# Sequence changes in a nanobody against a pyridoxamine 5'-phosphate oxidase family protein

The target is a pyridoxamine 5'-phosphate oxidase family protein from an Oscillospiraceae bacterium, and the binder is a nanobody. Residues are numbered sequentially along each chain.

Target sequence: MVKNFEREIEKLIRRSKVCVLGSVDVNGYPNSKALFRPRKILGVKTFYLPTSIKSEHVSQVASNPRTSLYFFKRWFGFKGVLLVGNAEIITDTDVKEMLWEKKDLKIFAGGVTDPDYCVLKFTCINGRIFSKRDSQNFVVEGDKALSSDF

Starting nanobody sequence: QVQLVETGGGLVQAGGSLRLSCVASGGVSSIVNVGWFRQAPGKERDFVAGIDLDDGNLYYQDSVKGRFTISRDNAKNTVYLQMNSLKPEDTAVYYCKAEDNDDESDDMDDDVWGRGTLVTVSS

Modelled complex:
Amino acid sequence: MVKNFEREIEKLIRRSKVCVLGSVDVNGYPNSKALFRPRKILGVKTFYLPTSIKSEHVSQVASNPRTSLYFFKRWFGFKGVLLVGNAEIITDTDVKEMLWEKKDLKIFAGGVTDPDYCVLKFTCINGRIFSKRDSQNFVVEGDKALSSDF
Amino acid sequence: QVQLVETGGGLVQAGGSLRLSCVASGGVSSIVNVGWFRQAPGKERDFVAGIDLDDGNLYYQDSVKGRFTISRDNAKNTVYLQMNSLKPEDTAVYYCKAEDNDDESDDMDDDVWGRGTLVTVSS
């Protein structure tokens, strides 16, 4: 039961090409932006995404770390997962090198050391998975998702 | 880029059978789902059957359950739709659709369509 639940969450996340980042602007309103899937994922806890220091969502995260990631598919009925947590912007050279891919030169012409290139690290606290008309809350303990009756 | 080619359409009498083929070419290793859709004249394109290529799960629209069977041949990069007990209501252009999860693409749209094959079921 628990293994199948967590496996469904991980499958949905890894198989979604795009996710939606939720962030909070300076006026306290929610903002949303579609991003390509995170490049490094540790269980359901930690997600690393390459991004640009000049982006609006980066300035929002720097001011307010409260964020969300949302993944969904519609192919065989609707399935979605909301991840709720905090994000931080990382410019550590080791983290930038870990995430760097050759295709990033299209966006960051200066390479891995391009000053515009940074990393968004999202840390999940809890979430909710949706399947058609059903939903299930979960909390994150360690790297695992545990169902919750919130 | 992935390309899909449908074959096997044609004219058949009610109660008859047809087998459609969807052959995938190009970067097929990133395909994660394949499905058949159909569009009758004046109607929207409707889901018919699908297969999740990771776990092998099969999905069918209720109106075709027990009559249609989706299957695959990985060696040929081909997905089949066996259509039995055909009815005039099954008359449509049948389209193959694939979900391509290619990380190297700049395109956020992950759906690829074939050009379709016409199935006509006469009464």

Every structure and every outcome described here was computed, not measured, so all statements about binding are predictions.

## G50E/D52H/Y59F

Together, G50E, D52H and Y59F, all in CDR2, were predicted to be damaging, and the starting design remained the running best. In that design, D52 formed salt bridges with target K11 and R15. H52 kept only a hydrogen bond and packing against R15, while E50 gained contact with W75 and F59 still lay against F76. Binder N33 lost its packing on F76, and D111 its hydrogen bond to W75. The loss of a negative charge beside two basic residues probably contributed.

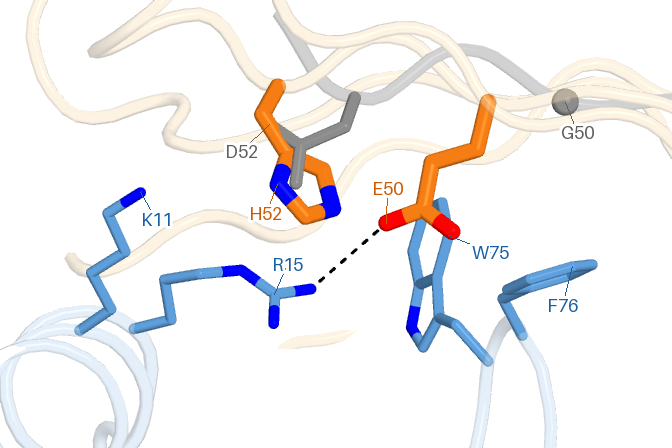
Close-up of D52H and G50E with target K11, R15, W75 and F76; the old side chain is gray, the new one orange and the target's residues blue. These views use one predicted model apiece and draw its polar contacts as dashes; only those that persist from model to model count as bonds in the text.

## D54E/E104D

The changes D54E in CDR2 and E104D in CDR3 were predicted to be neutral as a pair, and the running best was left unchanged. D54 had paired with target R15; E54 formed salt bridges with both R14 and R15. At position 104, glutamate had sat near the like-charged target residue E101, whereas D104 made only slight contact with K103. Glutamate keeps the acid of aspartate on a longer side chain, which may explain why the contact with R15 survived.

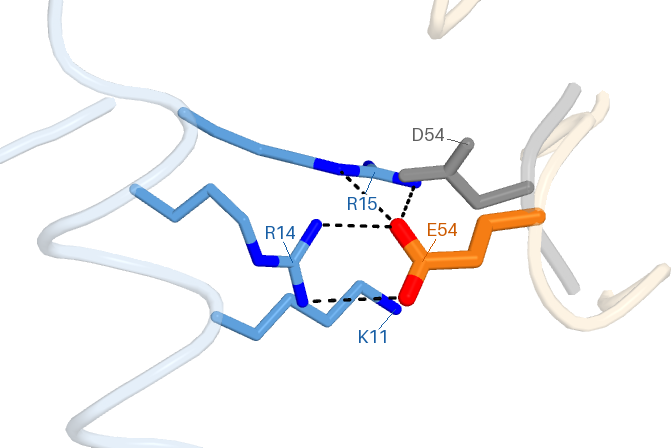
Close-up of D54E with target K11, R14 and R15.

## S30T/V32I/N101L

With S30T and V32I in CDR1 and N101L in CDR3, the candidate was superior by the score and became the running best, carrying all three changes forward. T30, like S30, had no steady target contact, and I32 packed against target R15 as V32 had. The clearest difference was at 101: the hydrogen bond from N101 to R37 gave way to packing of L101 on R15 and K17, plus a hydrogen bond from its backbone to R37. Nearby, D102 and E104 gained backbone hydrogen bonds to K17 and K106, and D103 a salt bridge with K103, while D110 lost its salt bridge with K73. Leucine's nonpolar bulk may have suited the space beside R15 and K17, but the changes were not separated.

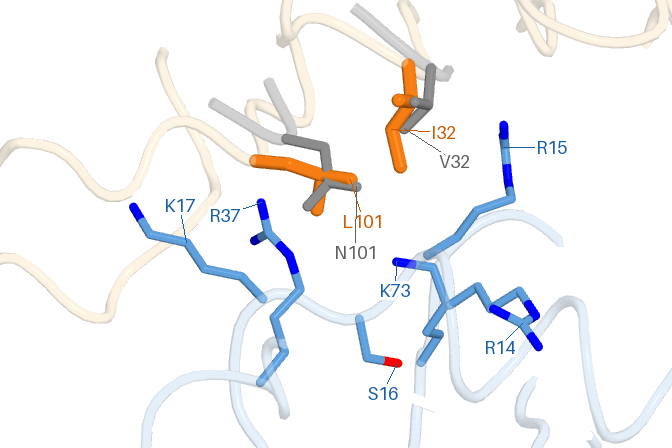
Close-up of N101L and V32I with target R14, R15, S16, K17, R37 and K73.

## D102R/D107K

Placing D102R and D107K in CDR3 sent computed binding sharply down, so neither change was kept. The backbone of D102 had hydrogen-bonded to target K17, but R102 held no steady contact. K107 preserved the backbone hydrogen bond to K17 that D107 had made. Elsewhere, D54 no longer packed on R15, L101 no longer packed on K17, and D103 lost its backbone hydrogen bond to K103. Replacing two acids with two bases probably caused repulsion against this lysine- and arginine-rich surface.

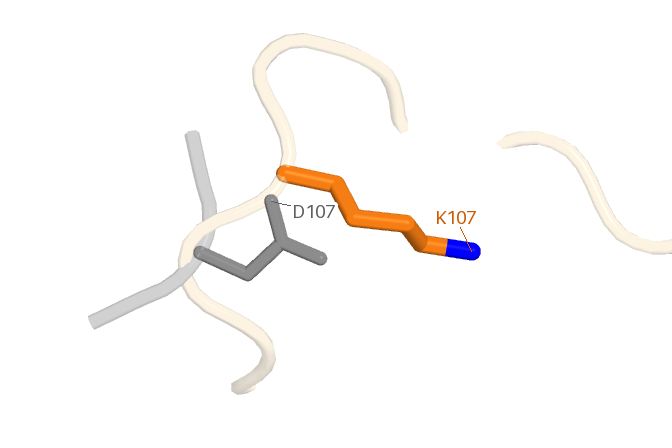
Close-up of D107K, with no target residue close enough to be drawn.

## Y59F/L101F/D109K

A candidate with Y59F in CDR2 and L101F and D109K in CDR3 underperformed the running best by a wide margin in silico and was set aside. F59 still lay against target F76, and F101 still covered R15 and K17, though without the backbone hydrogen bond to R37. D109 had only grazed K17, and K109 touched nothing steadily. D54 lost both its packing and its salt bridge with R15, and D103 its backbone hydrogen bond to K103; M108 gained packing on K17. The added positive charge at 109 may have hurt, but the three changes cannot be told apart.

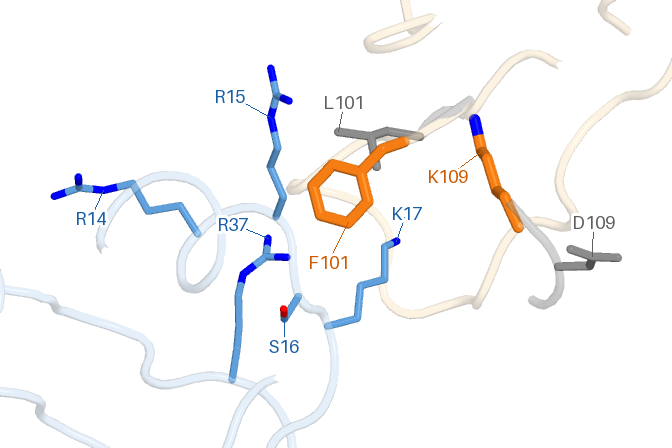
Close-up of L101F and D109K, the old binder laid onto the new pose, with target R14, R15, S16, K17 and R37.

## I32Y/D52Q/M108F

Combining I32Y in CDR1, D52Q in CDR2 and M108F in CDR3 gave a candidate inferior by the score, and the running best stood. Y32 packed on target R15 and added hydrogen bonds to the backbone of R15 and to K73. F108 occupied the same nonpolar patch as M108: V18, A34, L35 and F36. Q52, however, only packed on R15 and F76, where D52 had made salt bridges with K11 and R15. D55 gained a salt bridge with R15 and D110 one with K73, yet D111 lost its hydrogen bond to W75. Neutral glutamine cannot replace aspartate's charge, a likely part of the cost.

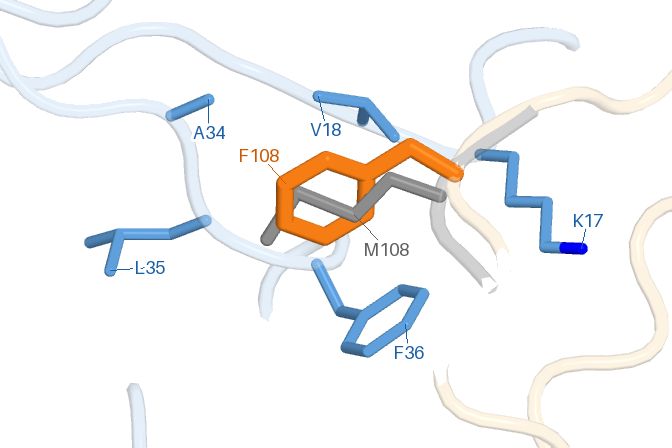
Close-up of M108F with target K17, V18, A34, L35 and F36.

## L101I/D102K/D106N

The CDR3 changes L101I, D102K and D106N were together predicted to be severely damaging, and none was carried forward. Modelling gave no reliable placement of this candidate, so its new contacts cannot be read. In the running best, L101 packed on target R15 and K17, the backbone of D102 hydrogen-bonded to K17, and D106 made slight contact with F36 and K106. Two acids were lost and one base added opposite a basic surface, which may have weakened attraction.

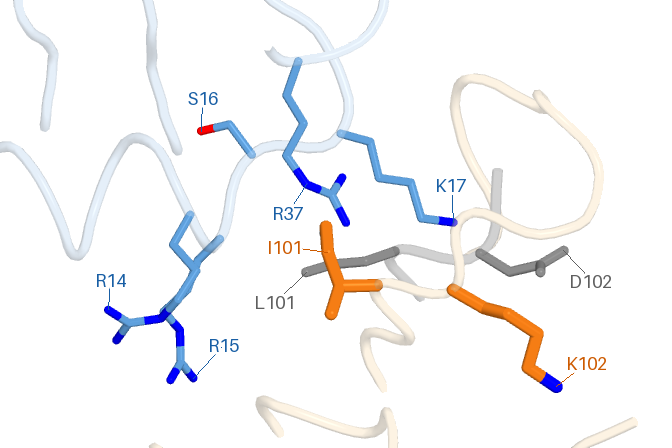
Close-up of L101I and D102K with target R14, R15, S16, K17 and R37.

## V34I/D107W/M108F

For V34I in CDR1 with D107W and M108F in CDR3, computed binding went far down, and the running best was retained. Again no trustworthy pose emerged. V34 had only brushed target W75, the backbone of D107 had hydrogen-bonded to K17, and M108 had filled the patch of V18, A34, L35 and F36. Tryptophan is much larger than aspartate and carries no charge, so it may have fitted poorly at 107, but the contacts cannot confirm this.

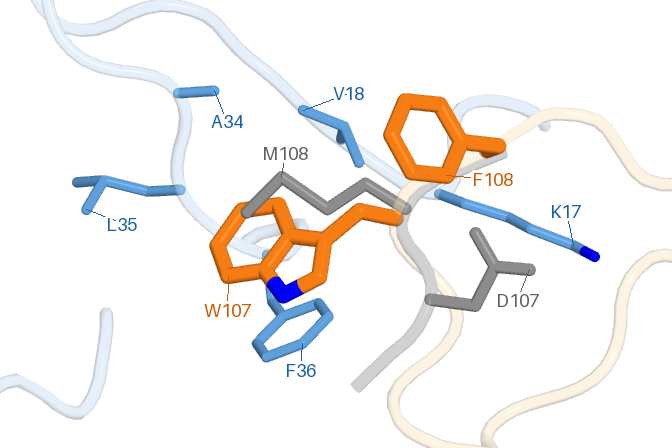
Close-up of D107W and M108F with target K17, V18, A34, L35 and F36.

## I32E/L101N/D110N

Introducing I32E in CDR1 with L101N and D110N in CDR3 was predicted to be strongly damaging; the running best did not change. E32 gained salt bridges with target R14 and R15, and N110 packed on K17 as D110 had. N101 formed hydrogen bonds to the backbone of R14 and to R37 but gave up leucine's packing on R15 and K17. Contacts from D103 to K103 and from the E104 backbone to K106 also disappeared. The lost nonpolar contact at 101 may have outweighed the new polar ones.

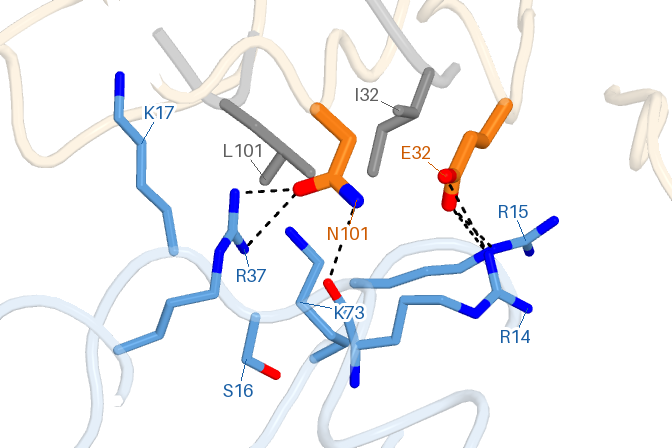
Close-up of L101N and I32E with target R14, R15, S16, K17, R37 and K73.

## D54E/E104D/D110P

Once D54E in CDR2 was joined with E104D and D110P in CDR3, the candidate outperformed its predecessor in silico; it became the running best with all three changes. E54 kept its packing and salt bridge with target R15 and added a salt bridge with R14. D104 exchanged a backbone hydrogen bond to K106 for a salt bridge with K103, and P110 packed on K17 as D110 had. A second basic partner for E54 is a plausible benefit. The first two changes had been neutral in the starting design, but the surrounding sequence now differed, so the gain cannot be assigned to proline alone.

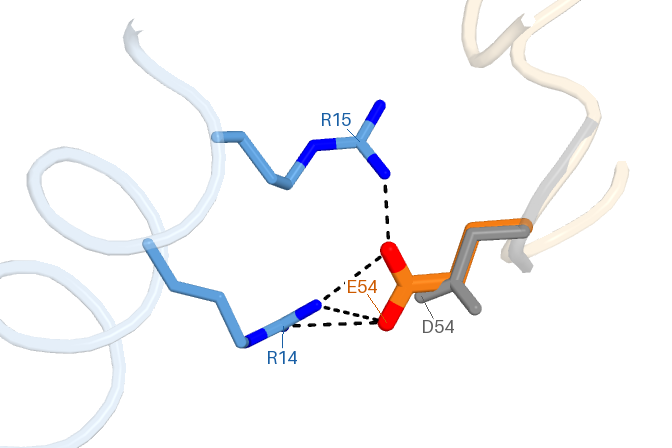
Close-up of D54E with target R14 and R15.

## E54Q/Y59M/D106F

Substituting E54Q and Y59M in CDR2 and D106F in CDR3 was predicted to be highly damaging, leaving the running best in place. No dependable pose was obtained. Before the changes, E54 formed salt bridges with target R14 and R15, Y59 packed on F76, and D106 came only marginally near F36. Glutamine is neutral, so the loss of charge opposite two arginines is one likely contributor among three.

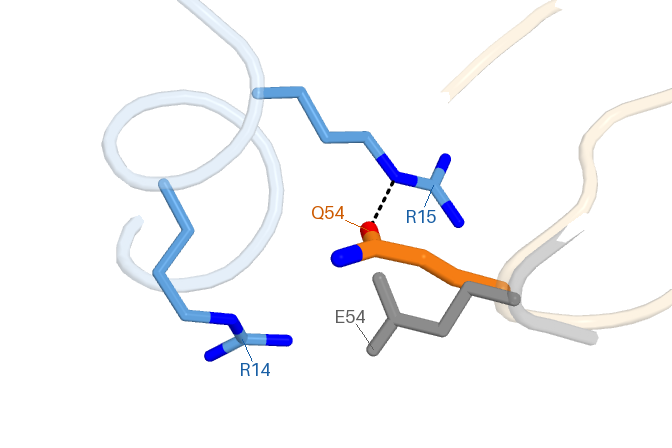
Close-up of E54Q with target R14 and R15.

## L101N/M108F/P110D

This CDR3 set, L101N, M108F and P110D, proved far inferior by the score, and the running best was kept. N101 hydrogen-bonded to target R37 but lost leucine's packing on R15 and K17. F108 stayed against V18, A34 and F36 without L35, and D110 met K17 only weakly. New hydrogen bonds from E99 to W75 and from S105 to K17 did not rescue the candidate. Reduced nonpolar contact at both 101 and 108 may have mattered.

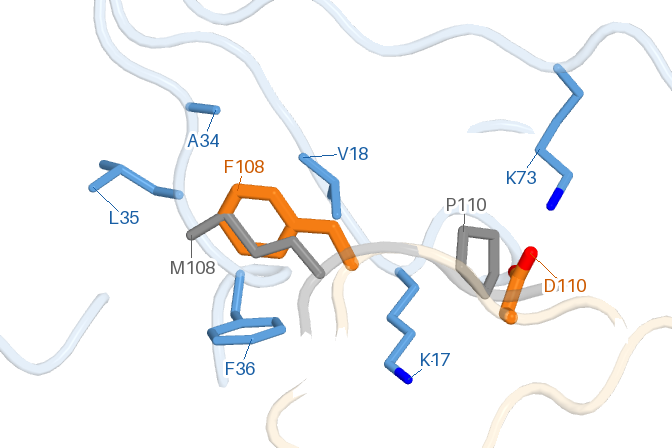
Close-up of M108F and P110D with target K17, V18, A34, L35, F36 and K73.

## I32E/D52M

Pairing I32E in CDR1 with D52M in CDR2 was predicted to be damaging, so both changes were dropped. E32 kept packing on target R15 and added a salt bridge with it, while M52 gave up the salt bridge of D52 with R15 and packed on F76 instead. F37 gained packing on W75, and the L101 backbone a hydrogen bond to R37. Moving the acid from 52 to 32 apparently did not compensate, though the contacts do not show why.

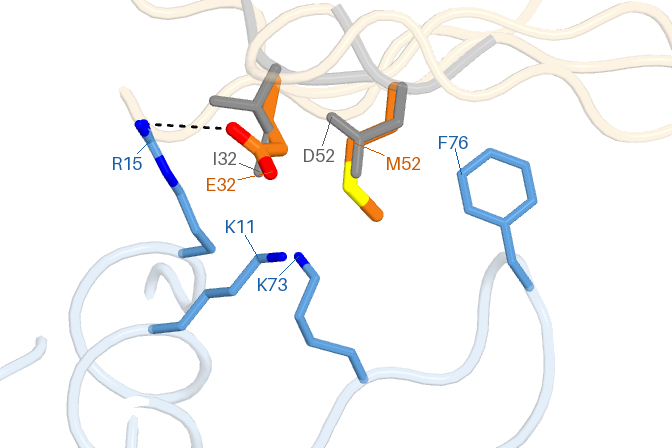
Close-up of D52M and I32E with target K11, R15, K73 and F76.

## N33D/E54D/L101N

With N33D in CDR1, E54D in CDR2 and L101N in CDR3, predicted binding fell far below that of the running best, which stayed in place. D33 gained salt bridges with target R15 and K73 while still packing on W75 and F76. D54 made only faint contact with K11 and R15, in place of the salt bridges of E54 with R14 and R15. N101 hydrogen-bonded to the backbone of R14 and to R37, but leucine's packing was gone. Aspartate's shorter side chain may have cost contact at 54, alongside the nonpolar loss at 101.

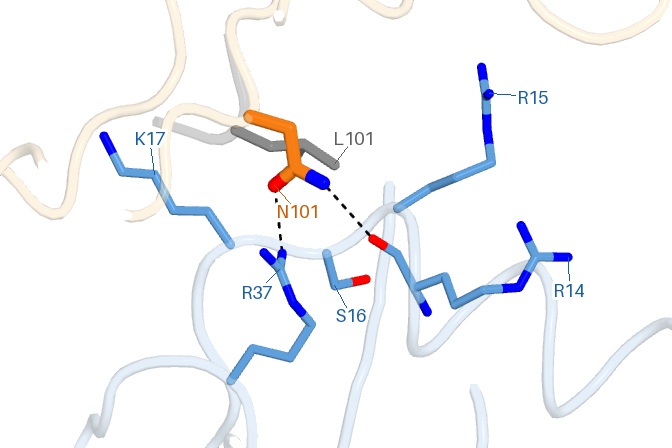
Close-up of L101N with target R14, R15, S16, K17 and R37.

## N33G/D102S

The pair N33G in CDR1 and D102S in CDR3 was predicted to be greatly damaging and was not adopted. N33 had packed on target W75 and F76; G33 hardly reached W75. S102 lost the backbone hydrogen bond to K17, L101 its packing on K17, and D104 its salt bridge with K103. Glycine has no side chain with which to cover the two aromatic residues, a probable part of the loss.

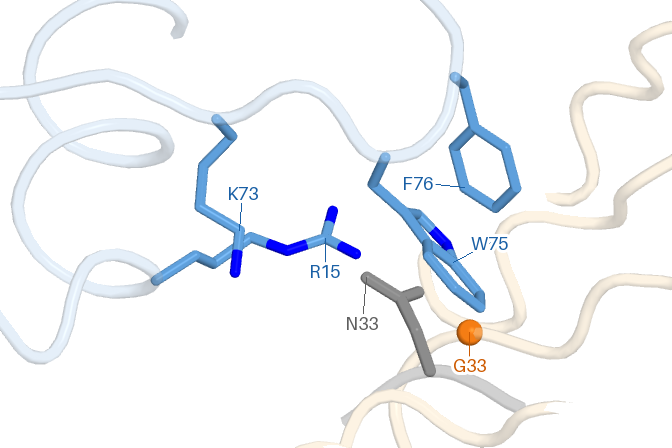
Close-up of N33G with target R15, K73, W75 and F76.

## N57K/D103P

Joining N57K in CDR2 to D103P in CDR3 sent computed binding up, and the resulting candidate became the running best with both changes. Neither N57 nor K57 held a steady target contact. P103 retained the backbone hydrogen bond to target K103 but lost the packing of D103 on F36 and its salt bridge with K103. D106 gained a salt bridge with K106, while E99 lost one with K73 and D102 its backbone hydrogen bond to K17. On balance, these contacts do not explain the improvement.

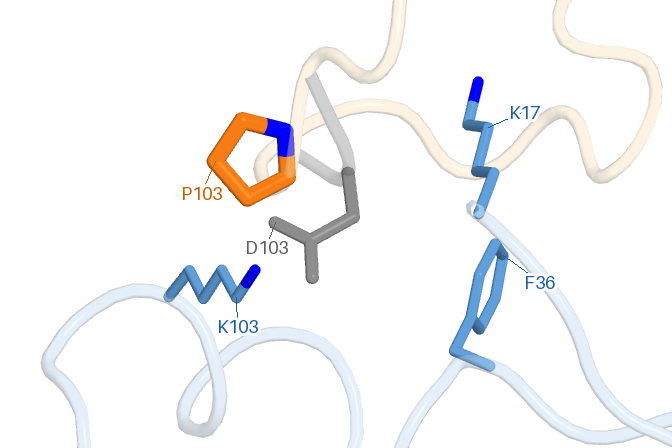
Close-up of D103P with target K17, F36 and K103.

## G35L/L101I/S105L

Adding G35L in CDR1 with L101I and S105L in CDR3 was predicted to be profoundly damaging, and the running best was unchanged. No credible pose was found. G35 had made slight contact with target W75, L101 had packed on R15 and K17, and S105 had hydrogen-bonded to K17. Leucine is much larger than glycine and cannot replace serine's side-chain polarity, so crowding at 35 or lost polarity at 105 may have contributed.

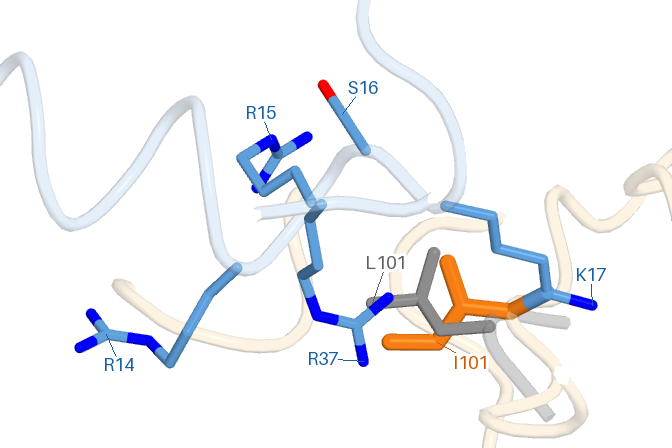
Close-up of L101I with target R14, R15, S16, K17 and R37.

## The overall best design

The best design overall was the candidate from N57K/D103P, predicted to be far superior to the start. It carries S30T, V32I, D54E, N57K, N101L, D103P, E104D and D110P.

Final nanobody sequence: QVQLVETGGGLVQAGGSLRLSCVASGGVSTIINVGWFRQAPGKERDFVAGIDLEDGKLYYQDSVKGRFTISRDNAKNTVYLQMNSLKPEDTAVYYCKAEDLDPDSDDMDPDVWGRGTLVTVSS

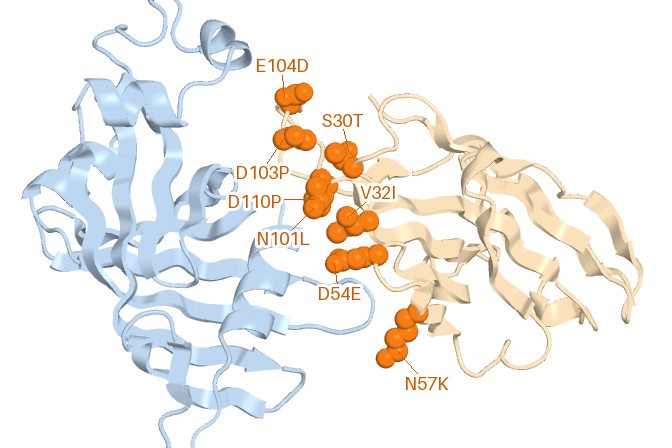
The whole final complex, with the target pale blue, the binder pale orange and the side chains that differ from the start as orange spheres.

## What this target wants from a binder

The predictions favor acidic side chains opposite the target's basic surface. Binder D52 and E54 serve R15, with E54 also reaching R14, while D104 and D106 pair with K103 and K106. Every replacement of D52 came in a weaker candidate, as did neutral glutamine or a return to aspartate at 54. New bases at 102, 107 and 109 appeared only in strongly disfavored candidates and are best avoided there; K57, away from steady contact, was accepted.

Between these charges, the predictions favor nonpolar contact. Leucine at 101 covers R15 and K17; asparagine, phenylalanine and isoleucine there all accompanied large losses. M108 fills the patch of V18, A34, L35 and F36, and phenylalanine never appeared there in an improved candidate, even when it kept most contacts. N33 and Y59 are worth keeping against W75 and F76.

Most of these changes were made in groups, so the lessons describe patterns rather than isolated effects. The benefits of P103 and P110 in particular remain unexplained by contacts. New polar contacts, such as those of E32 or N101, are not enough by themselves to predict a better binder.